A phenylalanine in a surface loop is the landmark of this site on D,D-heptose 1,7-bisphosphate phosphatase from Ignavibacteria. Beside it lie a histidine-rich helix and a pair of aspartates. Our binder is a nanobody, numbered sequentially along its chain rather than by an antibody scheme. All structures and binding effects here come from computation, not experiment.

Target sequence: MKPSSRALFLDRDGTINEEVHFLSSPNEVRLIPGSAKAIREARQHGYKVFIITNQSGIARGYLTEIDLHHVHKRLLHLLAEEEAFIDDIYYCPHHPEAGIPPLNTVCPCRKPKPGMLLKAQEEHGVDLSQSFVIGDRIIDIETGHNAGARSILVLTGYGTTERSQLETSPTAKPEYIAQNLLDAVRYILSLNHQTNRENP

Starting nanobody: EVQLVESGGGLVQAGGSLRLSCVASGISIANAPMAWYRQPPGNERDWVATIVGHITAYADSVKGRFTVSRDNAKNTLYLQMNSLEPEDTATYYCWDASRNIWGQGTLVTVSS

The two are predicted to dock like this:
Amino acid sequence: MKPSSRALFLDRDGTINEEVHFLSSPNEVRLIPGSAKAIREARQHGYKVFIITNQSGIARGYLTEIDLHHVHKRLLHLLAEEEAFIDDIYYCPHHPEAGIPPLNTVCPCRKPKPGMLLKAQEEHGVDLSQSFVIGDRIIDIETGHNAGARSILVLTGYGTTERSQLETSPTAKPEYIAQNLLDAVRYILSLNHQTNRENP
Amino acid sequence: EVQLVESGGGLVQAGGSLRLSCVASGISIANAPMAWYRQPPGNERDWVATIVGHITAYADSVKGRFTVSRDNAKNTLYLQMNSLEPEDTATYYCWDASRNIWGQGTLVTVSS
């Protein structure tokens, strides 16, 4: 039994799969090259892997939870074909202002609030202080900070634009800025070689 | 001790059905990412089906014929296999992806 309760919390769009704005159909799901390999390598080294995603398109009426379910089925299919697996998927369907009741509400789960990470900690026994949030937006970095986790920005998706804004941001600095998810995971794994330890 | 034990394999004629069971002990699989794999004679293991939370995904070769599910009360993962073909002949393995634990496998033989 692996003793690690460490995890990677991955944004979905622009990090694992290509950003297409309010992704609503399985036909639109395309993995970013190297994403499955990154997930597989992280899991091989004892990290649990979770998806955390804001899906305000549901509140806005652009897609349904049924549509989202089918998107996630396709995503899991594509990953499994490359032997990459996700421990769980967390999403926030809310927006504090936009959309229809009951989803147009303030909630604890919408990034940068840490609710999805806290739920994974409760459900899967994750040690957030030994875990990373990886995403293509400043909001992902802030989510990590708000949960007491470490954070990495990827330059896929919105990452290049978001990096420019980080230089003037007073609140959130990622530990590392990675070209893509595979680069982010390999950075994380390089840290483990410095402290190569089995649990008691 | 955590164990996964498969059962329900056997000999079946083409077109037939079987239901495989994978009973977990020592842990709850209710929130665990689980998968079925199969290993045809003389070949590598192939992914068959995955269940993560309420989401299921299937290999193209079995889609529409196989269904993965779980029964939390019995701590059991199932694979319902319908419209079986000789190409489905393999040893079927249950896998807990979170803990990287495999069952011992159960043999399914589909005769023409």
């Amino acid at each position: 039994m692996k003793p690690s309760s460490r995890a990677l919390f991955l944004d979905r769009d622009g990090t694992i799969n290509e950003e297409v704005h309010f992704l609503s159909s399985p036909n639109e799901v395309r993995l970013i090259p190297g994403s499955a390999k990154a997930i597989r390598e992280a899991r091989q080294h004892g990290y649990k892997v979770f998806i955390i995603t804001n899906q305000s398109g549901i509140a806005r009426g652009y897609l349904t939870e049924i549509d989202l379910h089918h998107v996630h089925k396709r995503l899991l299919h594509l990953l499994a074909e490359e032997e990459a697996f996700i421990d769980d998927i967390y999403y926030c369907p809310h927006h504090p202002e936009a959309g229809i009741p009951p989803l147009n509400t303030v909630c604890p789960c919408r990034k940068p609030k840490p609710g999805m990470l806290l739920k994974a900690q409760e459900e899967h026994g994750v040690d957030l202080s030994q875990s990373f949030v990886i995403g293509d937006r400043i909001i992902d970095i802030e989510t990590g900070h708000n949960a007491g986790a470490r954070s990495i920005l990827v330059l896929t998706g919105y990452g290049t634009t978001e990096r420019s804004q980080l230089e003037t941001s007073p609140t959130a600095k990622p530990e590392y800025i990675a070209q893509n998810l595979l680069d982010a995971v390999r950075y994380i794994l390089s840290l483990n070689h410095q402290t190569n330890r089995e649990n008691p | 001790e955590v164990q996964l034990v498969e059962s329900g394999g056997g000999l079946v004629q083409a077109g037939g059905s079987l239901r495989l069971s994978c009973v977990a002990s020592g842990i709850s699989i209710a929130n665990a990412p689980m998968a079925w794999y199969r290993q045809p004679p003389g070949n590598e293991r192939d992914w068959v089906a995955t269940i993560v939370g309420h989401i299921t995904a299937y290999a193209d070769s079995v889609k529409g014929r196989f269904t993965v599910s779980r029964d939390n009360a019995k701590n059991t993962l199932y694979l319902q296999m319908n419209s079986l073909e000789p190409e489905d002949t393999a040893t079927y393995y249950c896998w807990d992806a979170s803990r990287n634990i495999w069952g011992q496998g159960t043999l399914v033989t589909v005769s023409s």

At the start, the binder's framework residues Tyr37 and Trp47, with Trp95 of CDR3, surround that phenylalanine, Phe85. CDR2 lies along the target helix bearing His69, His72, Lys73, Leu76 and His77, while CDR1 meets the target's Asp87 and CDR3 reaches its Arg43. Each step mutates the template, meaning the best design so far, and is judged against it.

Should S98N, in CDR3, go into the affinity-maturation round?

Prediction: No; it seems to undermine binding severely. The binder's Ser98 only grazes the target's Arg43, Lys48 and Asp87. Asparagine is a modestly larger polar residue, yet the variant has no reliable docked position. The old contacts do not explain so large a loss.

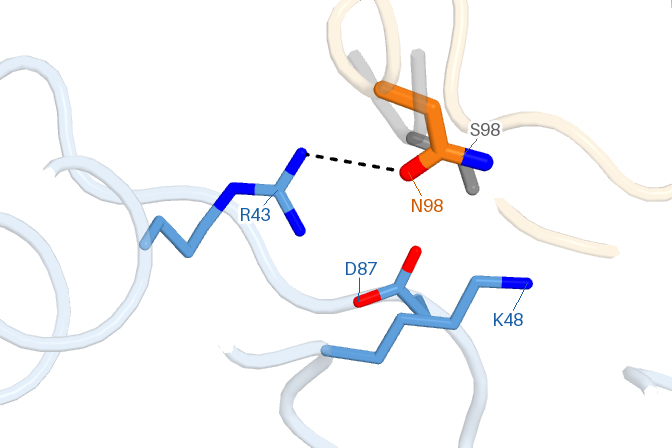
S98N beside Arg43, Lys48 and Asp87, with the old side chain gray, the new one orange and target residues blue. Dashes in these pictures mark polar contacts in a single prediction; the text follows the consensus of the predictions, so the two can differ.

Does the A57Y variant, altered in CDR2, bind more tightly than the template?

Prediction: No; binding is far weaker. The binder's Ala57 rests against Leu76 and His77 of the target helix. With tyrosine there, no dependable complex emerges, perhaps because a ring cannot fit where a methyl group does.

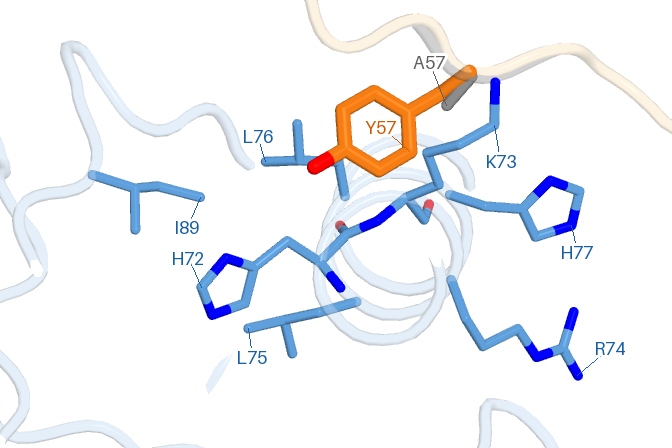
A57Y laid onto the template's pose, near Lys73, Leu76 and His77.

If P33N in CDR1 and I55H in CDR2 are made together, is the result a stronger or weaker binder?

Prediction: Much weaker. Pro33 touches the target's Asp87, and Ile55 nestles among its His69, His72, Lys73 and Leu76. Both nonpolar side chains become polar, and the binder's placement turns uncertain. Either mutation could be responsible.

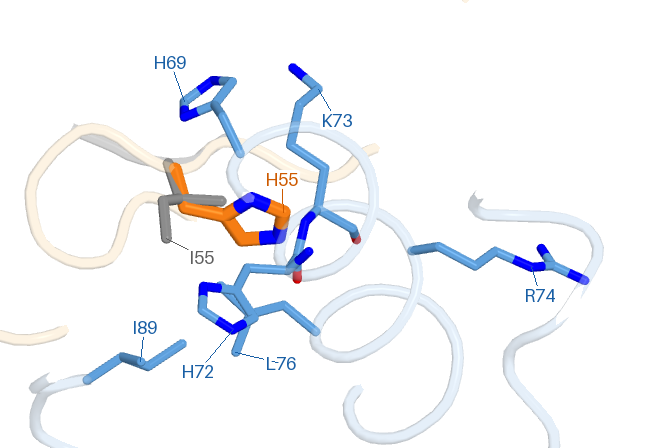
I55H overlaid on the template's pose, among His69, His72, Lys73 and Leu76.

Suppose we introduce V52T and T56P, both in CDR2. What happens to binding?

Prediction: Binding decreases sharply. Val52 contacts the target's Leu76 and Asp88, while Thr56 hydrogen-bonds to its Lys73 through both backbone and side chain. The variant finds no convincing fit. Proline lacks the hydroxyl and restricts the backbone, and threonine makes position 52 more polar, so both may contribute.

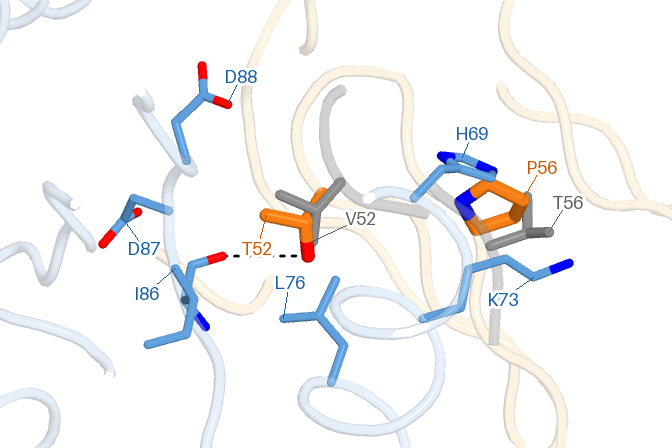
V52T and T56P, with Lys73, Leu76 and Asp88 among the target residues drawn.

If we swap in P33F and I55A, does the binder hold onto the target any differently?

Prediction: Yes, it loses much of its hold. A bulky ring replaces the proline beside the target's Asp87, and alanine removes most of the side chain that fills the space by His72 and Leu76. No trustworthy pose results. Crowding, a cavity or both could be the cause.

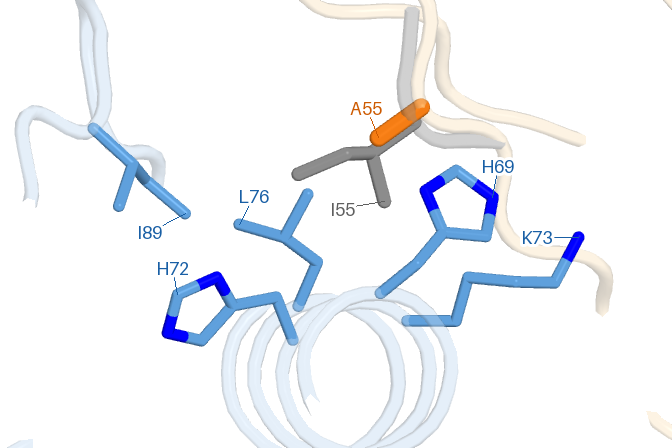
I55A placed on the template's pose, near His69, His72, Lys73 and Leu76.

How would you rate V52K with T56Y: helps, hurts or neutral?

Prediction: Hurts, badly. Lysine puts a charge where valine meets the target's Leu76 and Asp88, and tyrosine replaces the small threonine bonded to Lys73. One might expect lysine to pair with Asp88, but the variant never settles into a credible complex, and we cannot separate the mutations.

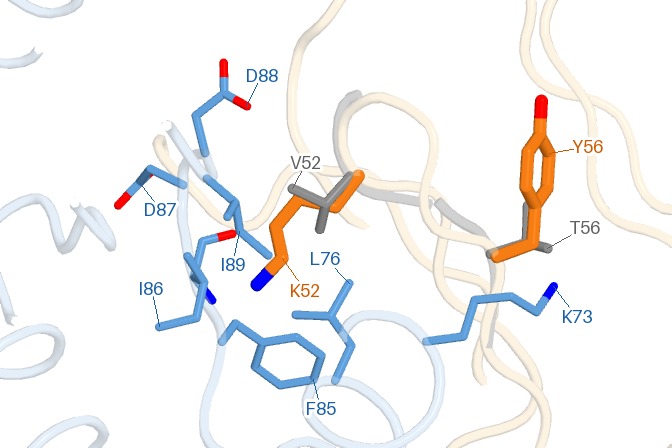
V52K and T56Y superimposed on the template's pose, near Lys73, Leu76 and Asp88.

Should A57W be carried forward?

Prediction: No; it seems to weaken binding greatly. Tryptophan, like tyrosine, leaves the docking unresolved. With both aromatics faring alike, the likely lesson is that alanine sits too close to the target's Leu76 and His77 to allow a ring.

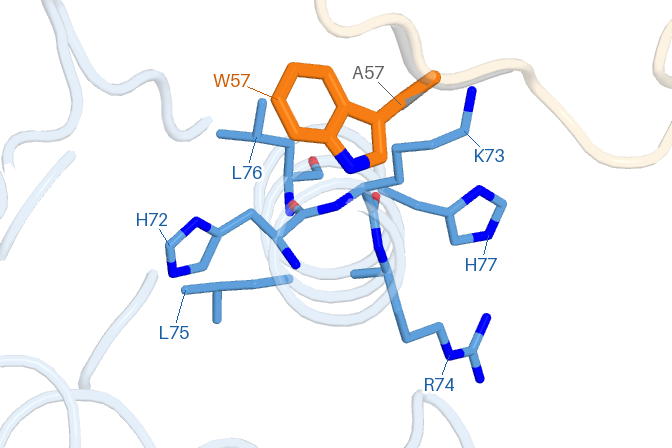
A57W laid onto the template's pose, beside Leu76 and His77.

Does a variant with I55D and A59I, both in CDR2, bind more tightly than the template?

Prediction: No; binding is much weaker. Aspartate brings a charge into isoleucine's niche beside the target's Leu76, while Ala59, which merely brushes His77, grows larger. No clear binding arrangement remains. Every replacement of Ile55 has fared poorly, though always in company with another mutation.

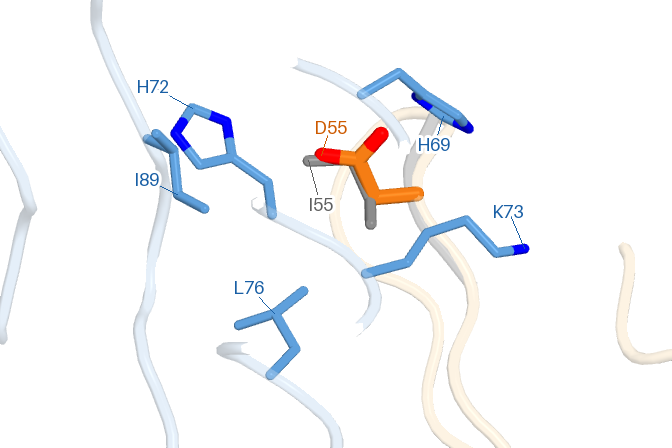
I55D overlaid on the template's pose, among His69, His72, Lys73 and Leu76.

With T56W alone, would you call the binder stronger or weaker?

Prediction: Weaker. Tryptophan removes the hydroxyl that bonds to the target's Lys73, and the pose becomes doubtful. This mutation isolates position 56 and, in keeping with the proline and tyrosine variants, suggests that a small hydrogen-bonding residue suits it.

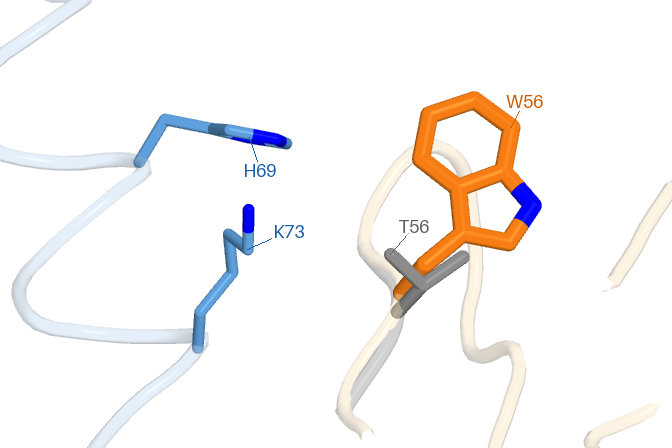
T56W next to the target's His69 and Lys73.

What happens to binding if we introduce Y58S in CDR2 and N100R in CDR3?

Prediction: Binding increases greatly. Ser58 keeps the backbone hydrogen bond that tyrosine makes to the target's His77, so the ring appears dispensable. Asn100 has no lasting contact, whereas the longer arginine just reaches the target's Arg43 and Gln44.

Elsewhere, the binder's Asn31, Pro33 and Trp47 gain contacts with His124, Ile86 and Glu81, respectively. The whole binder may sit better, but neither mutation can claim the credit alone. Both enter the template.

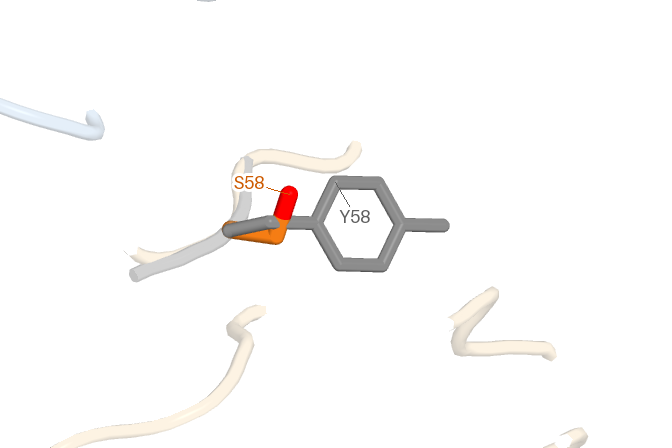
Y58S, with no target residue close enough to be drawn.

If we swap in P33E and S98N, does the binder's hold change?

Prediction: Yes, it loosens drastically. Pro33 now lies against the target's Ile86 and Asp87, so glutamate would put one negative charge near another. The complex cannot be placed with any certainty. Repulsion is plausible, but Asn98, again replacing a lightly engaged serine, clouds the attribution.

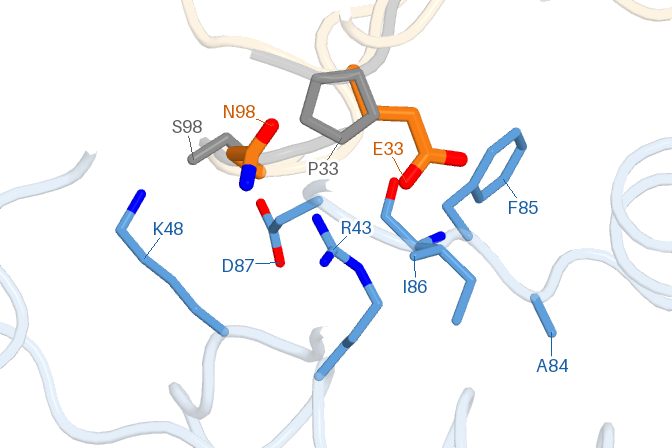
P33E and S98N set onto the template's pose, near Arg43, Lys48, Ile86 and Asp87.

Does G53R, in CDR2, help, hurt or leave things neutral?

Prediction: It helps. Gly53 makes no persistent contact. Arginine forms salt bridges with the target's Asp88, on a strand, and Glu123, on a helix, and hydrogen-bonds to His124. A long, positive side chain seems well matched to this acidic patch, and it joins the template.

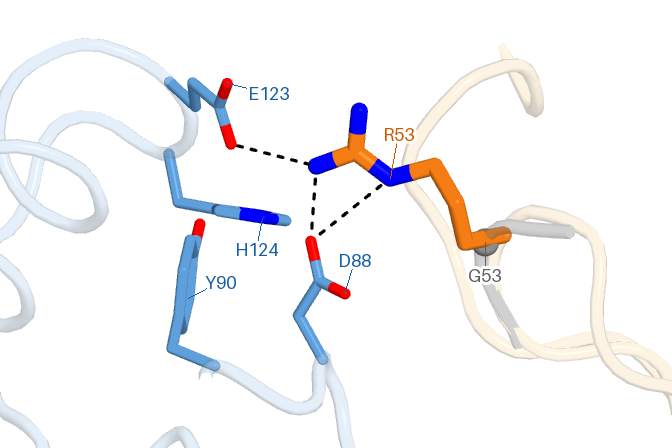
G53R with the target's Asp88, Tyr90, Glu123 and His124.

Should T50I, at the base of CDR2, be kept?

Prediction: Yes; it seems to boost binding. Thr50 already touches the target's Phe85, and isoleucine extends that contact to Leu76. Exchanging a hydroxyl for hydrocarbon between these nonpolar residues apparently outweighs the loss of Arg53's bond to His124 and Ala57's contact with Leu76. The template now carries Ile50.

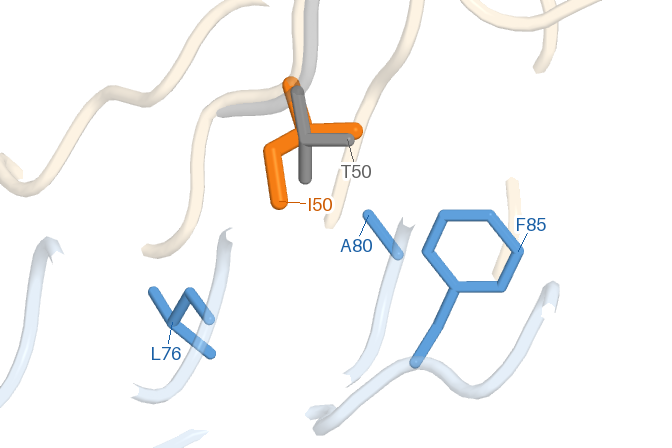
T50I beside the target's Leu76, Ala80 and Phe85.

Does A59I, on its own, bind more tightly than the template?

Prediction: No; binding is weaker. Alanine skims the target's His77, and isoleucine adds only a glancing contact with Glu81. The binder's Asp60 moves away from the like-charged Glu81, which ought to be welcome, but Arg100 loses a hydrogen bond that it makes in this template to the backbone of Arg43. The extra bulk may shift the binder slightly.

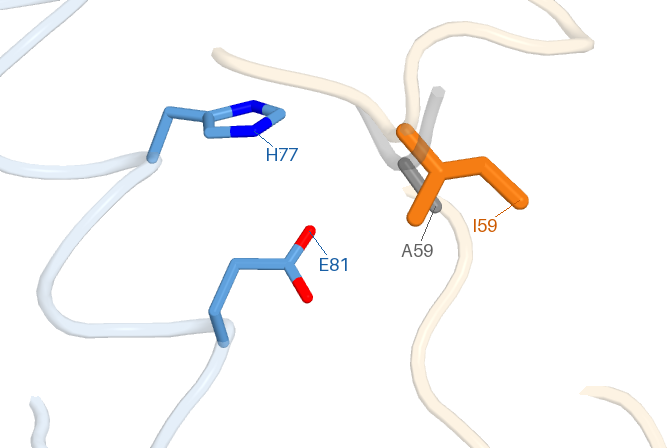
A59I near the target's His77 and Glu81.

If I50W is made, is the result a stronger or weaker binder?

Prediction: Weaker. Tryptophan keeps isoleucine's contacts with the target's Leu76 and Phe85 and adds Ala80 and Ile86. The binder's Val52 and Ala57 also gain contacts, and Ser98 bonds to Asp87, but Ala97 loses touch with Phe85. More contact need not mean a better fit: the large ring may disturb the arrangement around Phe85.

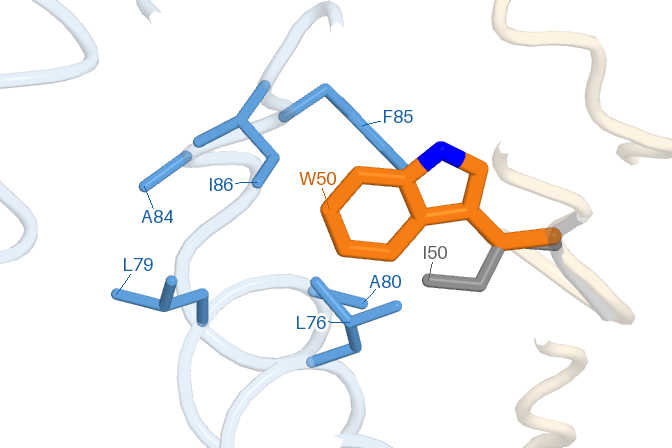
I50W among the target's Leu76, Ala80, Phe85 and Ile86.

Suppose we introduce I50S instead. What happens to binding?

Prediction: Binding decreases steeply. Serine gives up the target's Leu76 and scarcely reaches Ala80 and Phe85, and a new contact between the binder's Ala35 and Phe85 does not compensate. Taken with threonine and tryptophan, this suggests that position 50 needs a medium-sized hydrophobic side chain.

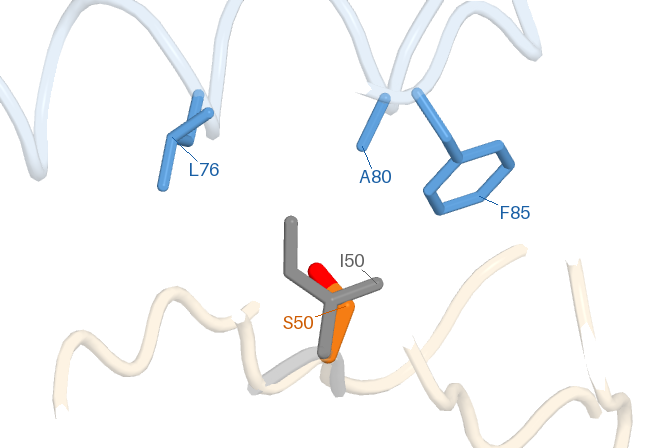
I50S facing the target's Leu76, Ala80 and Phe85.

If we swap in H54R, in CDR2, together with S98N, does the binder hold on any differently?

Prediction: Not really; about the same as before. Arg54, like the histidine, only brushes the target's His69. Asn98 now hydrogen-bonds to Arg43 and Asp87, and Asn31, Pro33 and Arg53 gain contacts, all without net benefit. Because S98N is so damaging in the starting design, its effect seems to depend on the surrounding sequence. The template stays unchanged.

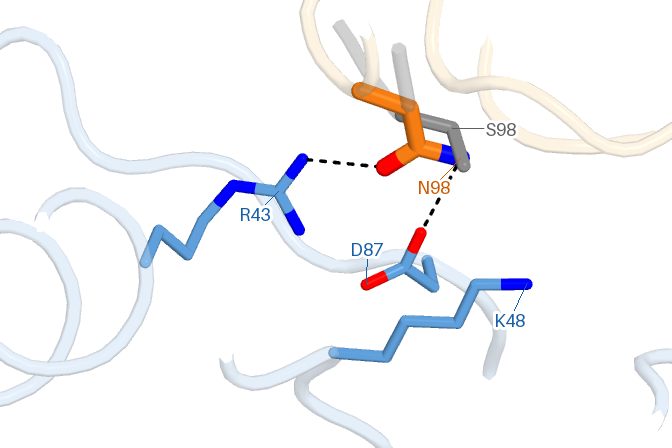
S98N with the target's Arg43, Lys48 and Asp87.

How would you rate V52T with S98T: helps, hurts or neutral?

Prediction: Hurts. Valine's firm contact with the target's Leu76 fades to light touches on Leu76, Ile86 and Asp87, while Thr98 stays as peripheral as serine. Trp47 gains a hydrogen bond to Glu81, Arg53 fits closer to its acidic partners and Asp60 leaves Glu81, but Trp95 parts from Phe85. Weakened hydrophobic contact may explain the loss, though neither mutation is isolated.

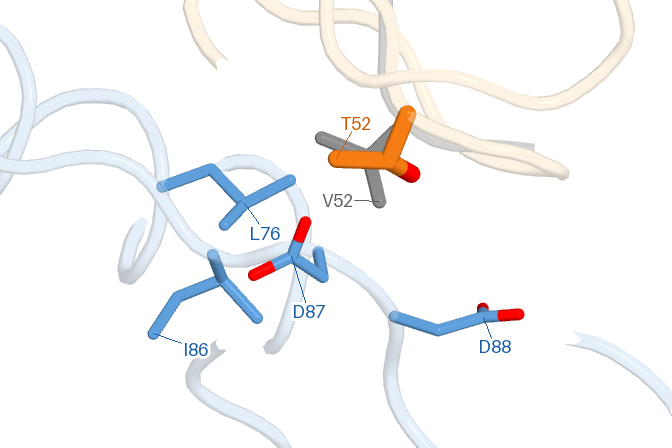
V52T near the target's Leu76, Ile86, Asp87 and Asp88.

The best design overall carries T50I, G53R, Y58S and N100R. It is predicted to bind far better than the starting nanobody, with a confidently modelled interface.

Final nanobody: EVQLVESGGGLVQAGGSLRLSCVASGISIANAPMAWYRQPPGNERDWVAIIVRHITASADSVKGRFTVSRDNAKNTLYLQMNSLEPEDTATYYCWDASRRIWGQGTLVTVSS

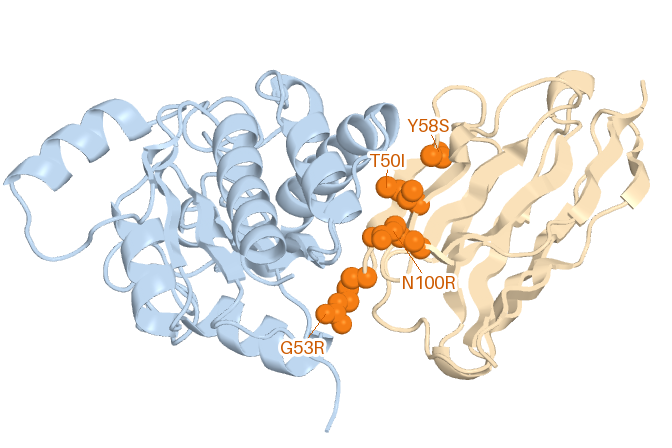
The final complex, with the target pale blue, the binder pale orange and side chains that differ from the start as orange spheres.

What does this target want from a binder? The predictions favor a hydrophobic center, with the binder's Tyr37, Trp95 and Ala97 around the target's Phe85 and a medium-sized Ile50 spanning Phe85 and Leu76. Along the target helix, they favor keeping Trp47, nonpolar Val52 and Ile55, a small Ala57, and Thr56 bonded to Lys73.

At the edges, they favor arginine at binder position 53 for the target's Asp88 and Glu123. Ser58 and Arg100 are favored as a pair, with the backbone of Ser58 bonding to His77 and Arg100 bonding to the backbone of Arg43.

The predictions argue against aromatic rings at binder positions 56 and 57, extra bulk at 59, and a tiny polar or very large residue at 50. They also discourage replacing Pro33, Val52 or Ile55, although that evidence comes only from paired mutations.